A nanobody against a Listeria DUF1433 protein

A protein surface that mixes charged, polar and aromatic side chains is awkward to bind: the partner must cover the greasy parts while replacing the water it strips from the polar ones. That is the problem posed here by a DUF1433 domain-containing protein from Listeria floridensis. All structures and effects on binding below come from prediction, with nothing measured at the bench.

The target sequence, possibly a single domain, is: MKNQEKELIQEQKPRIEKFLNYNFNNIKSISLTNTYTNPTGVVHIEGYINDDKKLWIDAAVSGKNGVEVVNVTNYIDDHYVKPQYRYKFKNVTDIETEEKAKKKESSSTTTPKKRTFSSRYLR

The starting nanobody is: QVQLVESGGGLVQAEGSLRLSCLVSGDTLHSFGMGWYRQAPGKQREFVARIFLGGLTEYADSVRGRFTISKDNSKKTLYLQMGSLQPEDTAVYYCRLRSEEDYWGQGTQVTVSS

Structure prediction before any mutation:
């Protein structure tokens, strides 16, 4: 693995891990293996999860701060995505913003969630 | 905004071939995998094929060896070359791009007659 490749992977790994763990269940391990550059000059980081090379991932280093969204196989998306993120992921910048807002709150971020009607109205 | 427009569907005889196209419009990060799904009447939508920008491909077992997914980045077009078509391949075929959001085309009908 080239030094520049290792440095990029090390730099971006926390963002990749944050995205995967926030949006998906059952992420037991994350292995990042190599990089490549697409025809438009965007660098991608490839890897896989859960020690299974068939469960591959691909993250573009394209945002202002790097990785924002990780591409996953259809198996991962179909079987591991958390239900609330099935139609839209939370990107890394939004996750970080949410984490900062929660850290600043001193009390009761726990919200009562017992309204059985809402699931029938939300399709 | 990303929009996906499929074309190339139609009626074909068994053992025939078709090539589907999916034109990608709007802002596209060249960083998202694209794929094809299909839905036959009365059945759940099922995965057919996917391609990553780096060339890695996935195929459903039912189409492996008969279908080929490819992409032309300069034309912003995803292709599905379908060969050795059988009546059970009859379905509406959908193009999909999964980024932060999940984008689907409106579909193109493929009908394989015996």

Numbering runs sequentially along each chain, without an antibody scheme. Each step makes one or more swaps in the parent, the best design so far, and is judged against it. The starting nanobody has no reliable placement on the target.

The binder is first altered by L29I/F52Q, in CDR1 and CDR2. Its predicted grip is thereby loosened. One swap reshapes an aliphatic side chain and the other trades a ring for an amide, but neither design docks convincingly, so contacts offer no explanation.

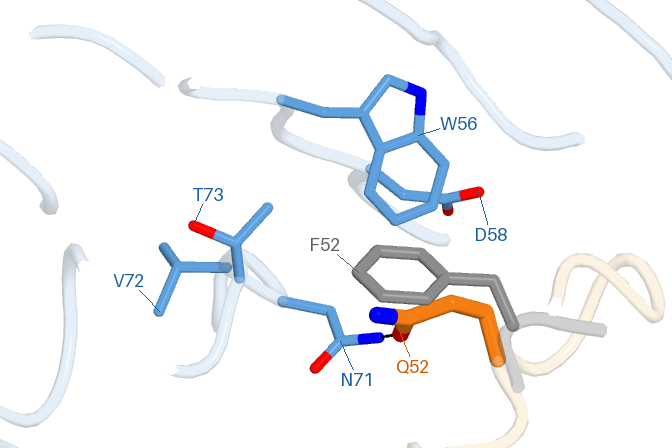
Binder swap F52Q near target W56, D58 and N71 to T73, with the old side chain gray, the new one orange and target residues blue. The close-ups each come from a single predicted structure, whose polar contacts are dashed; the text goes by what most predictions agree on, which may be fewer bonds.

If you make E58R/E101D, predicted binding goes down. This reverses a charge in CDR2 and shortens an acid in CDR3, again without a trustworthy pose to interpret.

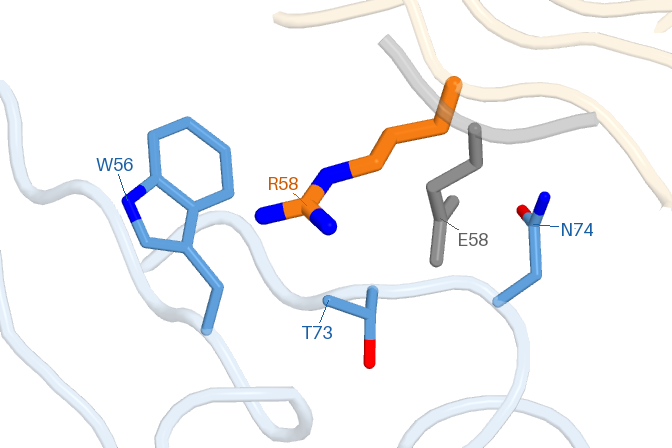
Binder swap E58R beside target W56, T73 and N74.

I'd call D102S a predicted loser for binding. It removes a negative charge from CDR3, and the placement stays uncertain.

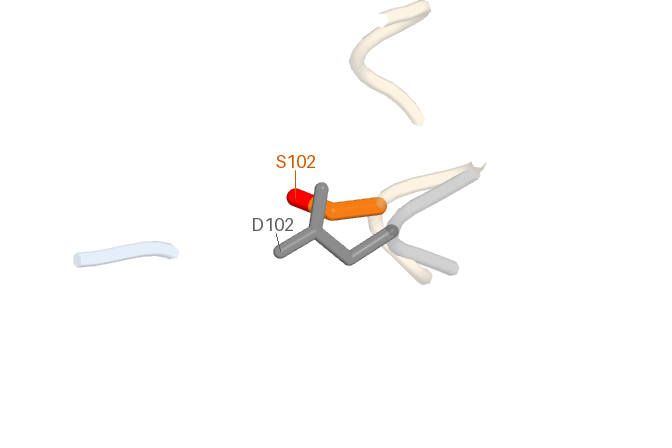
Binder swap D102S, with the old binder laid onto the new pose and no target residue close enough to draw.

For L56P/R98M, the prediction is reduced affinity. Proline constrains the CDR2 backbone and methionine removes a CDR3 charge, but with no settled complex I can blame neither.

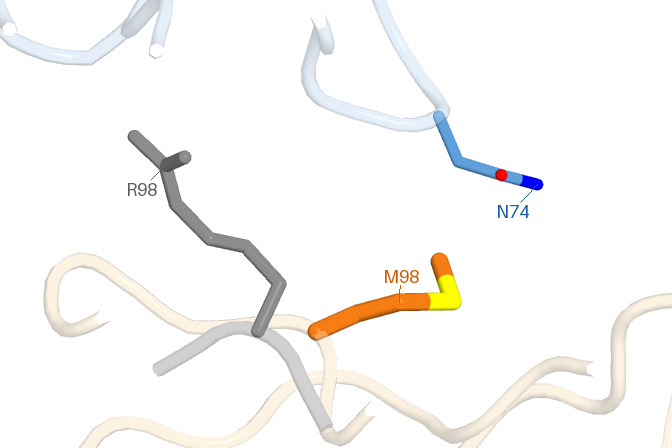
Binder swap R98M near target N74, with the old binder laid onto the new pose.

With E100Y, predicted binding is down against the parent. An aromatic ring in CDR3 leaves the docking unresolved, and the starting sequence remains the parent.

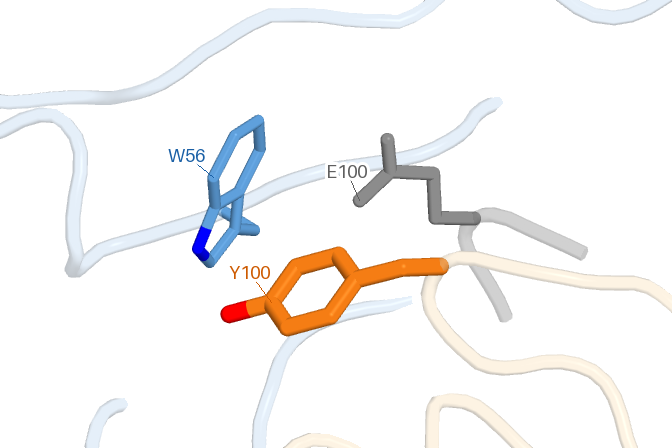
Binder swap E100Y near target W56, with the old binder laid onto the new pose.

Next the binder is altered by R50A/L56F, both in CDR2. Its modelled grip tightens greatly, and a credible pose appears. Binder F56 lies against target K54, W56 and T73, while A50 only grazes target N74. The ring plausibly suits the tryptophan and the lysine's hydrocarbon stem, and losing the bulky arginine may let the surfaces meet. This step cannot divide the credit, and both swaps enter the parent.

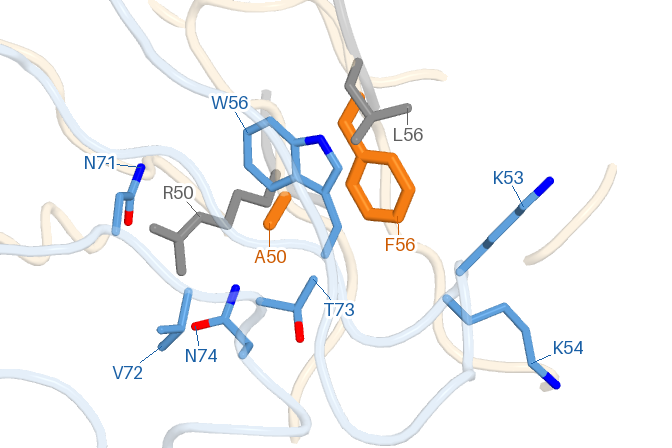
Binder swaps R50A/L56F among target K54, W56, T73 and N74.

Make G54D/R98I, and predicted binding falls steeply, with the pose no longer secure. In the parent, the backbone of CDR2's G54 hydrogen-bonds to target Y36. R98 forms a salt bridge with target D77, rests against F89 and hydrogen-bonds to the backbone of Y85 and R86. Isoleucine cannot supply those polar bonds, and aspartate may crowd the glycine's position, so either could be responsible.

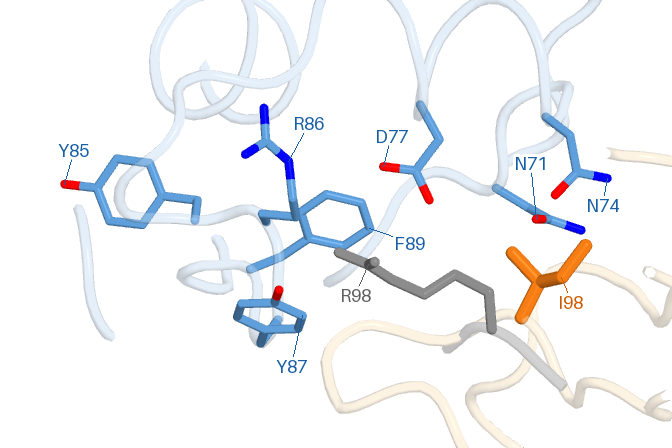
Binder swap R98I near target D77, Y85, R86 and F89, with the variant laid onto the earlier pose.

I'd expect F52S to be a loser for binding. Binder F52 spans target W56, N71, V72 and T73, whereas serine reaches only W56. Binder L53 gains contact with target H44, but F56 slips off target K54 and T73, and E100 leaves target V69. The ring seems both to fill this patch and to seat its neighbors.

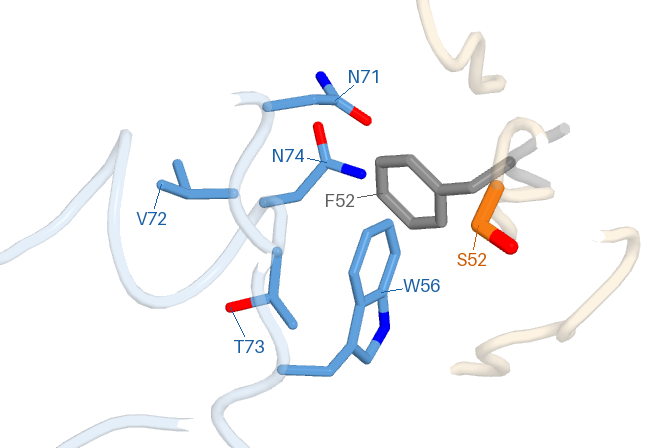
Binder swap F52S facing target W56 and N71 to N74.

F52L/E100L comes out as strongly affinity-reducing in the model, and the docking becomes uncertain. Leucine has less reach than the ring at 52. Binder E100 had touched target V69, K88 and N91, hydrogen-bonded to N91 and paired backbones with F89. Replacing it removes a like charge near target D94, but also all side-chain hydrogen bonding. The two effects cannot be separated from the change at 52.

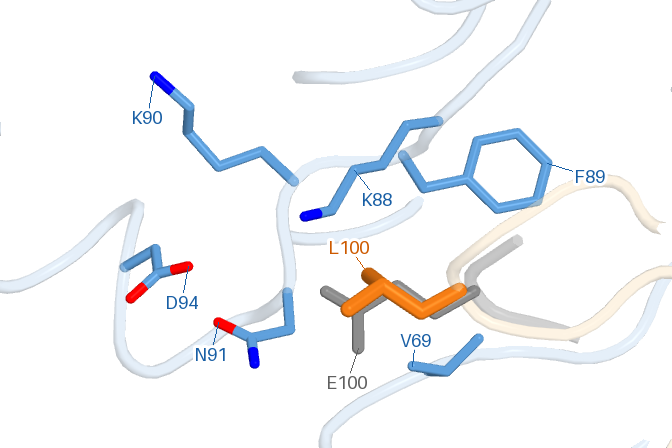
Binder swap E100L among target V69, K88, F89, N91 and D94.

With F52V/F56M, predicted binding is far below the parent's, and no dependable pose remains. Both rings that met target W56 and T73 are gone. Hydrophobicity alone apparently does not replace their broad, flat surfaces.

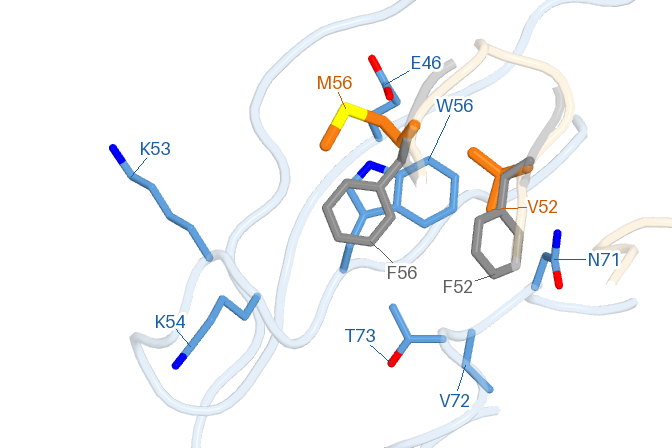
Binder swaps F52V/F56M near target K54, W56 and T73, with the variant laid onto the earlier pose.

The binder is then altered by F56L alone. Its predicted grip loosens sharply. Leucine keeps target W56 but misses K54 and T73, and binder framework residue Y37 loses its packing against target N74. This reversal isolates the value of F56. A pose does survive with R50A as the only difference from the start, suggesting that alanine contributes too.

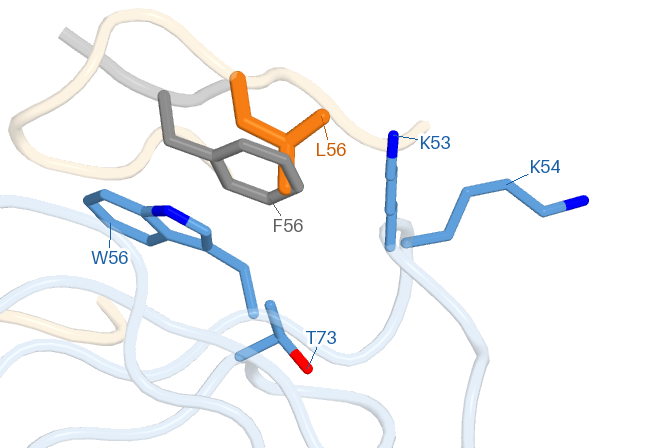
Binder swap F56L beside target K53, K54, W56 and T73.

If you make E58H, computed binding drops a long way, and the placement turns doubtful. Binder E58 lies along target T73 and N74 and hydrogen-bonds to the backbone of N74 and Y75. A carboxylate is well suited to backbone NH groups, and histidine probably cannot reproduce its geometry or charge.

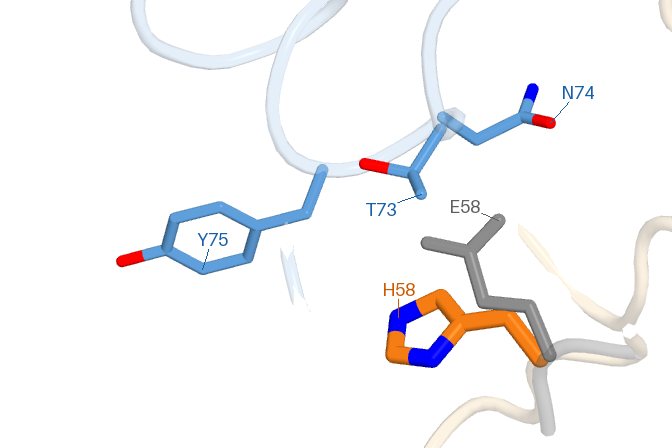
Binder swap E58H next to target T73, N74 and Y75.

I'd call F32T/F52L a heavy predicted loser, again without a firm pose. F32, in CDR1, only brushes target N71, so the well-connected F52 is the likelier cause. Still, F32 could be supporting its own loop.

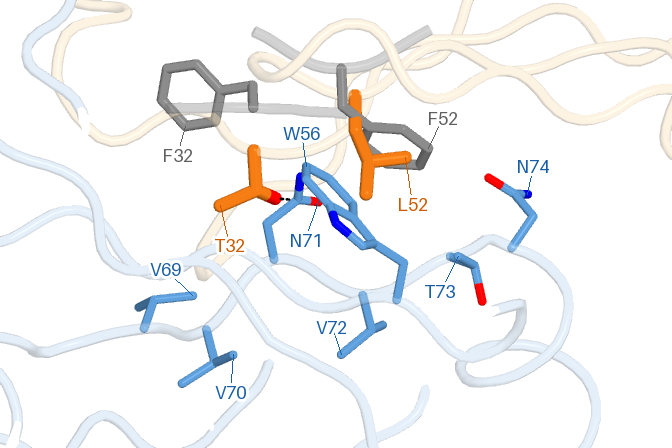
Binder swaps F32T/F52L near target W56 and V69 to N74.

For L53P, the prediction is greatly enhanced affinity. In CDR2, leucine merely skimmed target Y36, N38 and H44, while proline nestles against H44, D58 and N71. The pose shifts, bringing binder H30 against target P39 and T40, with a backbone hydrogen bond to N38. Binder Y37 gives up its contacts with target N74 and D78. I infer that the compact, rigid ring lets CDR1 and CDR2 sit closer. P53 joins the parent.

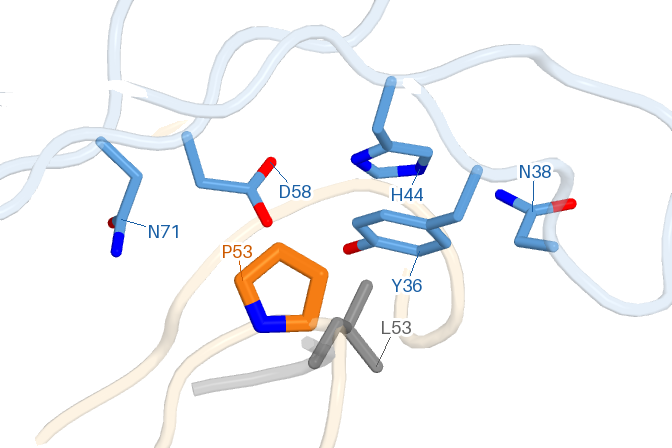
Binder swap L53P among target Y36, N38, H44, D58 and N71.

With S31N/E100Q, predicted binding is up against the parent. In CDR1, serine hydrogen-bonded to target N38. Asparagine keeps that bond, adds one to H44, touches A60 and bonds through its backbone to N71. In the shifted pose, E100 had only a backbone bond to target N91. Q100 contacts target V69, K88, F89 and N91, hydrogen-bonding to N91 and the F89 backbone. Amides can both donate and accept, and glutamine should also avoid repulsion from target D94.

Elsewhere, binder Y37 regains its bond to target N74, F52 reaches target I57 and F56 meets target K54. Binder R96 loses a bond to the target R86 backbone, and D102 leaves target K88 and F89. Both swaps carry forward, their separate contributions unknown.

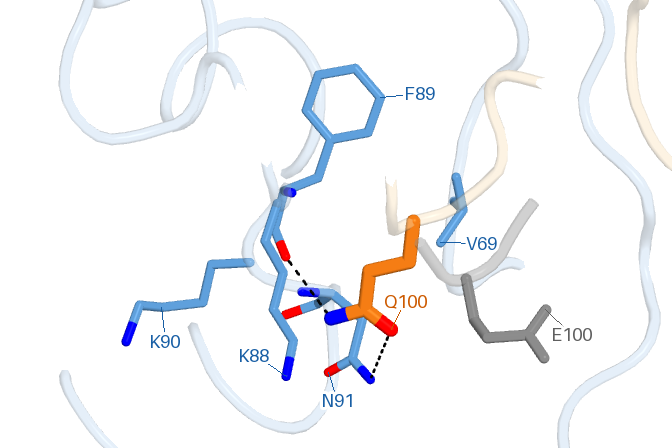
Binder swap E100Q by target V69 and K88 to N91, with the old binder laid onto the new pose.

The binder is now altered by F52I/F56I. Its expected grip is loosened. F52 had covered target W56 to D58 and N71 to T73, and F56 had covered target K54 and W56, but each isoleucine touches only W56. Binder H30 also loses its backbone bonds to target N38 and H44. Again the smaller side chains seem unable to span the patch.

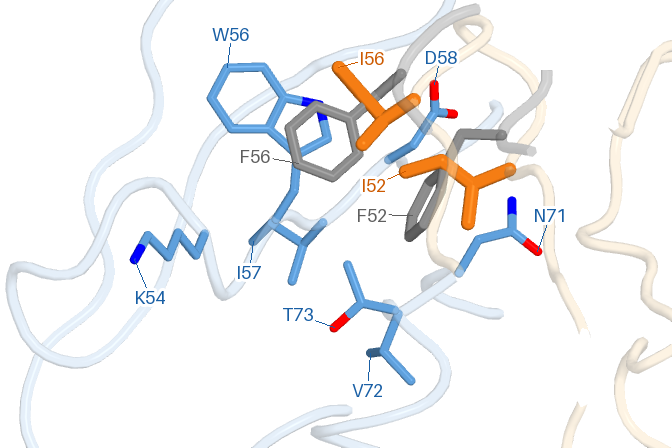
Binder swaps F52I/F56I around target K54, W56 to D58 and N71 to T73.

Make E58Y/R96K, and predicted binding goes far down. Tyrosine stays against target T73 and N74 and hydrogen-bonds to N74, but loses the Y75 backbone. In CDR3, R96 formed a salt bridge with target D77, which the shorter lysine scarcely reaches. Binder Y37, F56 and R98 also lose contacts with target N74, K54 and Y85, respectively. Either swap could account for the fall.

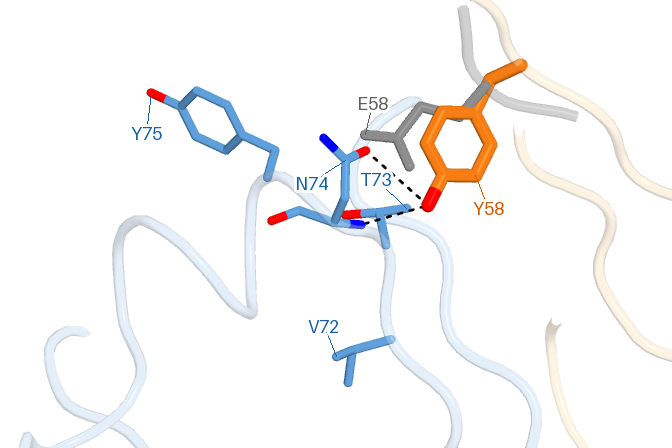
Binder swap E58Y alongside target V72 to Y75.

The best design overall carries S31N/R50A/L53P/L56F/E100Q. It has a confidently modelled interface and is predicted to bind far better than the start.

Its sequence is: QVQLVESGGGLVQAEGSLRLSCLVSGDTLHNFGMGWYRQAPGKQREFVAAIFPGGFTEYADSVRGRFTISKDNSKKTLYLQMGSLQPEDTAVYYCRLRSQEDYWGQGTQVTVSS

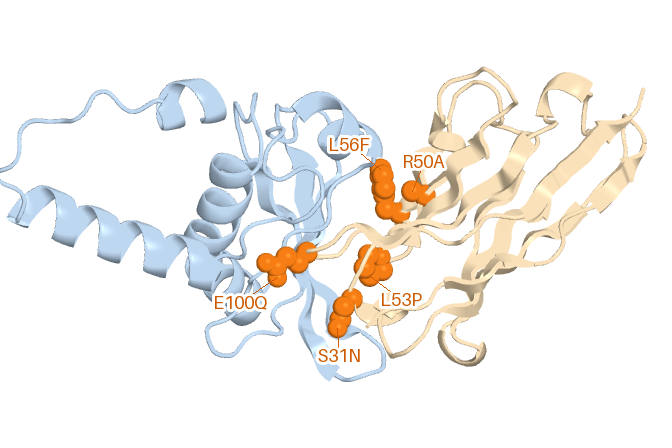
The final complex, with the target pale blue, the binder pale orange and side chains that differ from the start as orange spheres.

The predictions favor phenylalanines at binder positions 52 and 56, covering target W56 and its neighbors, alongside a small A50 and a compact P53. They favor glutamate at 58 for the target backbone at N74 and Y75. The preferred design also sets binder R96 and R98 against target D77, N31 by target N38 and H44, and Q100 along target F89 and N91, although those four positions were changed only in pairs once a pose existed. Binder E101 adds a salt bridge to target K88, and G54 and D102 provide backbone bonds to target Y36 and Y87.

What the predictions discourage is shrinking either CDR2 phenylalanine, even to another hydrophobic residue, or replacing E58. More tentatively, they argue against replacing the CDR3 arginines, adding a side chain at 54, or putting a hydrophobic residue at 100.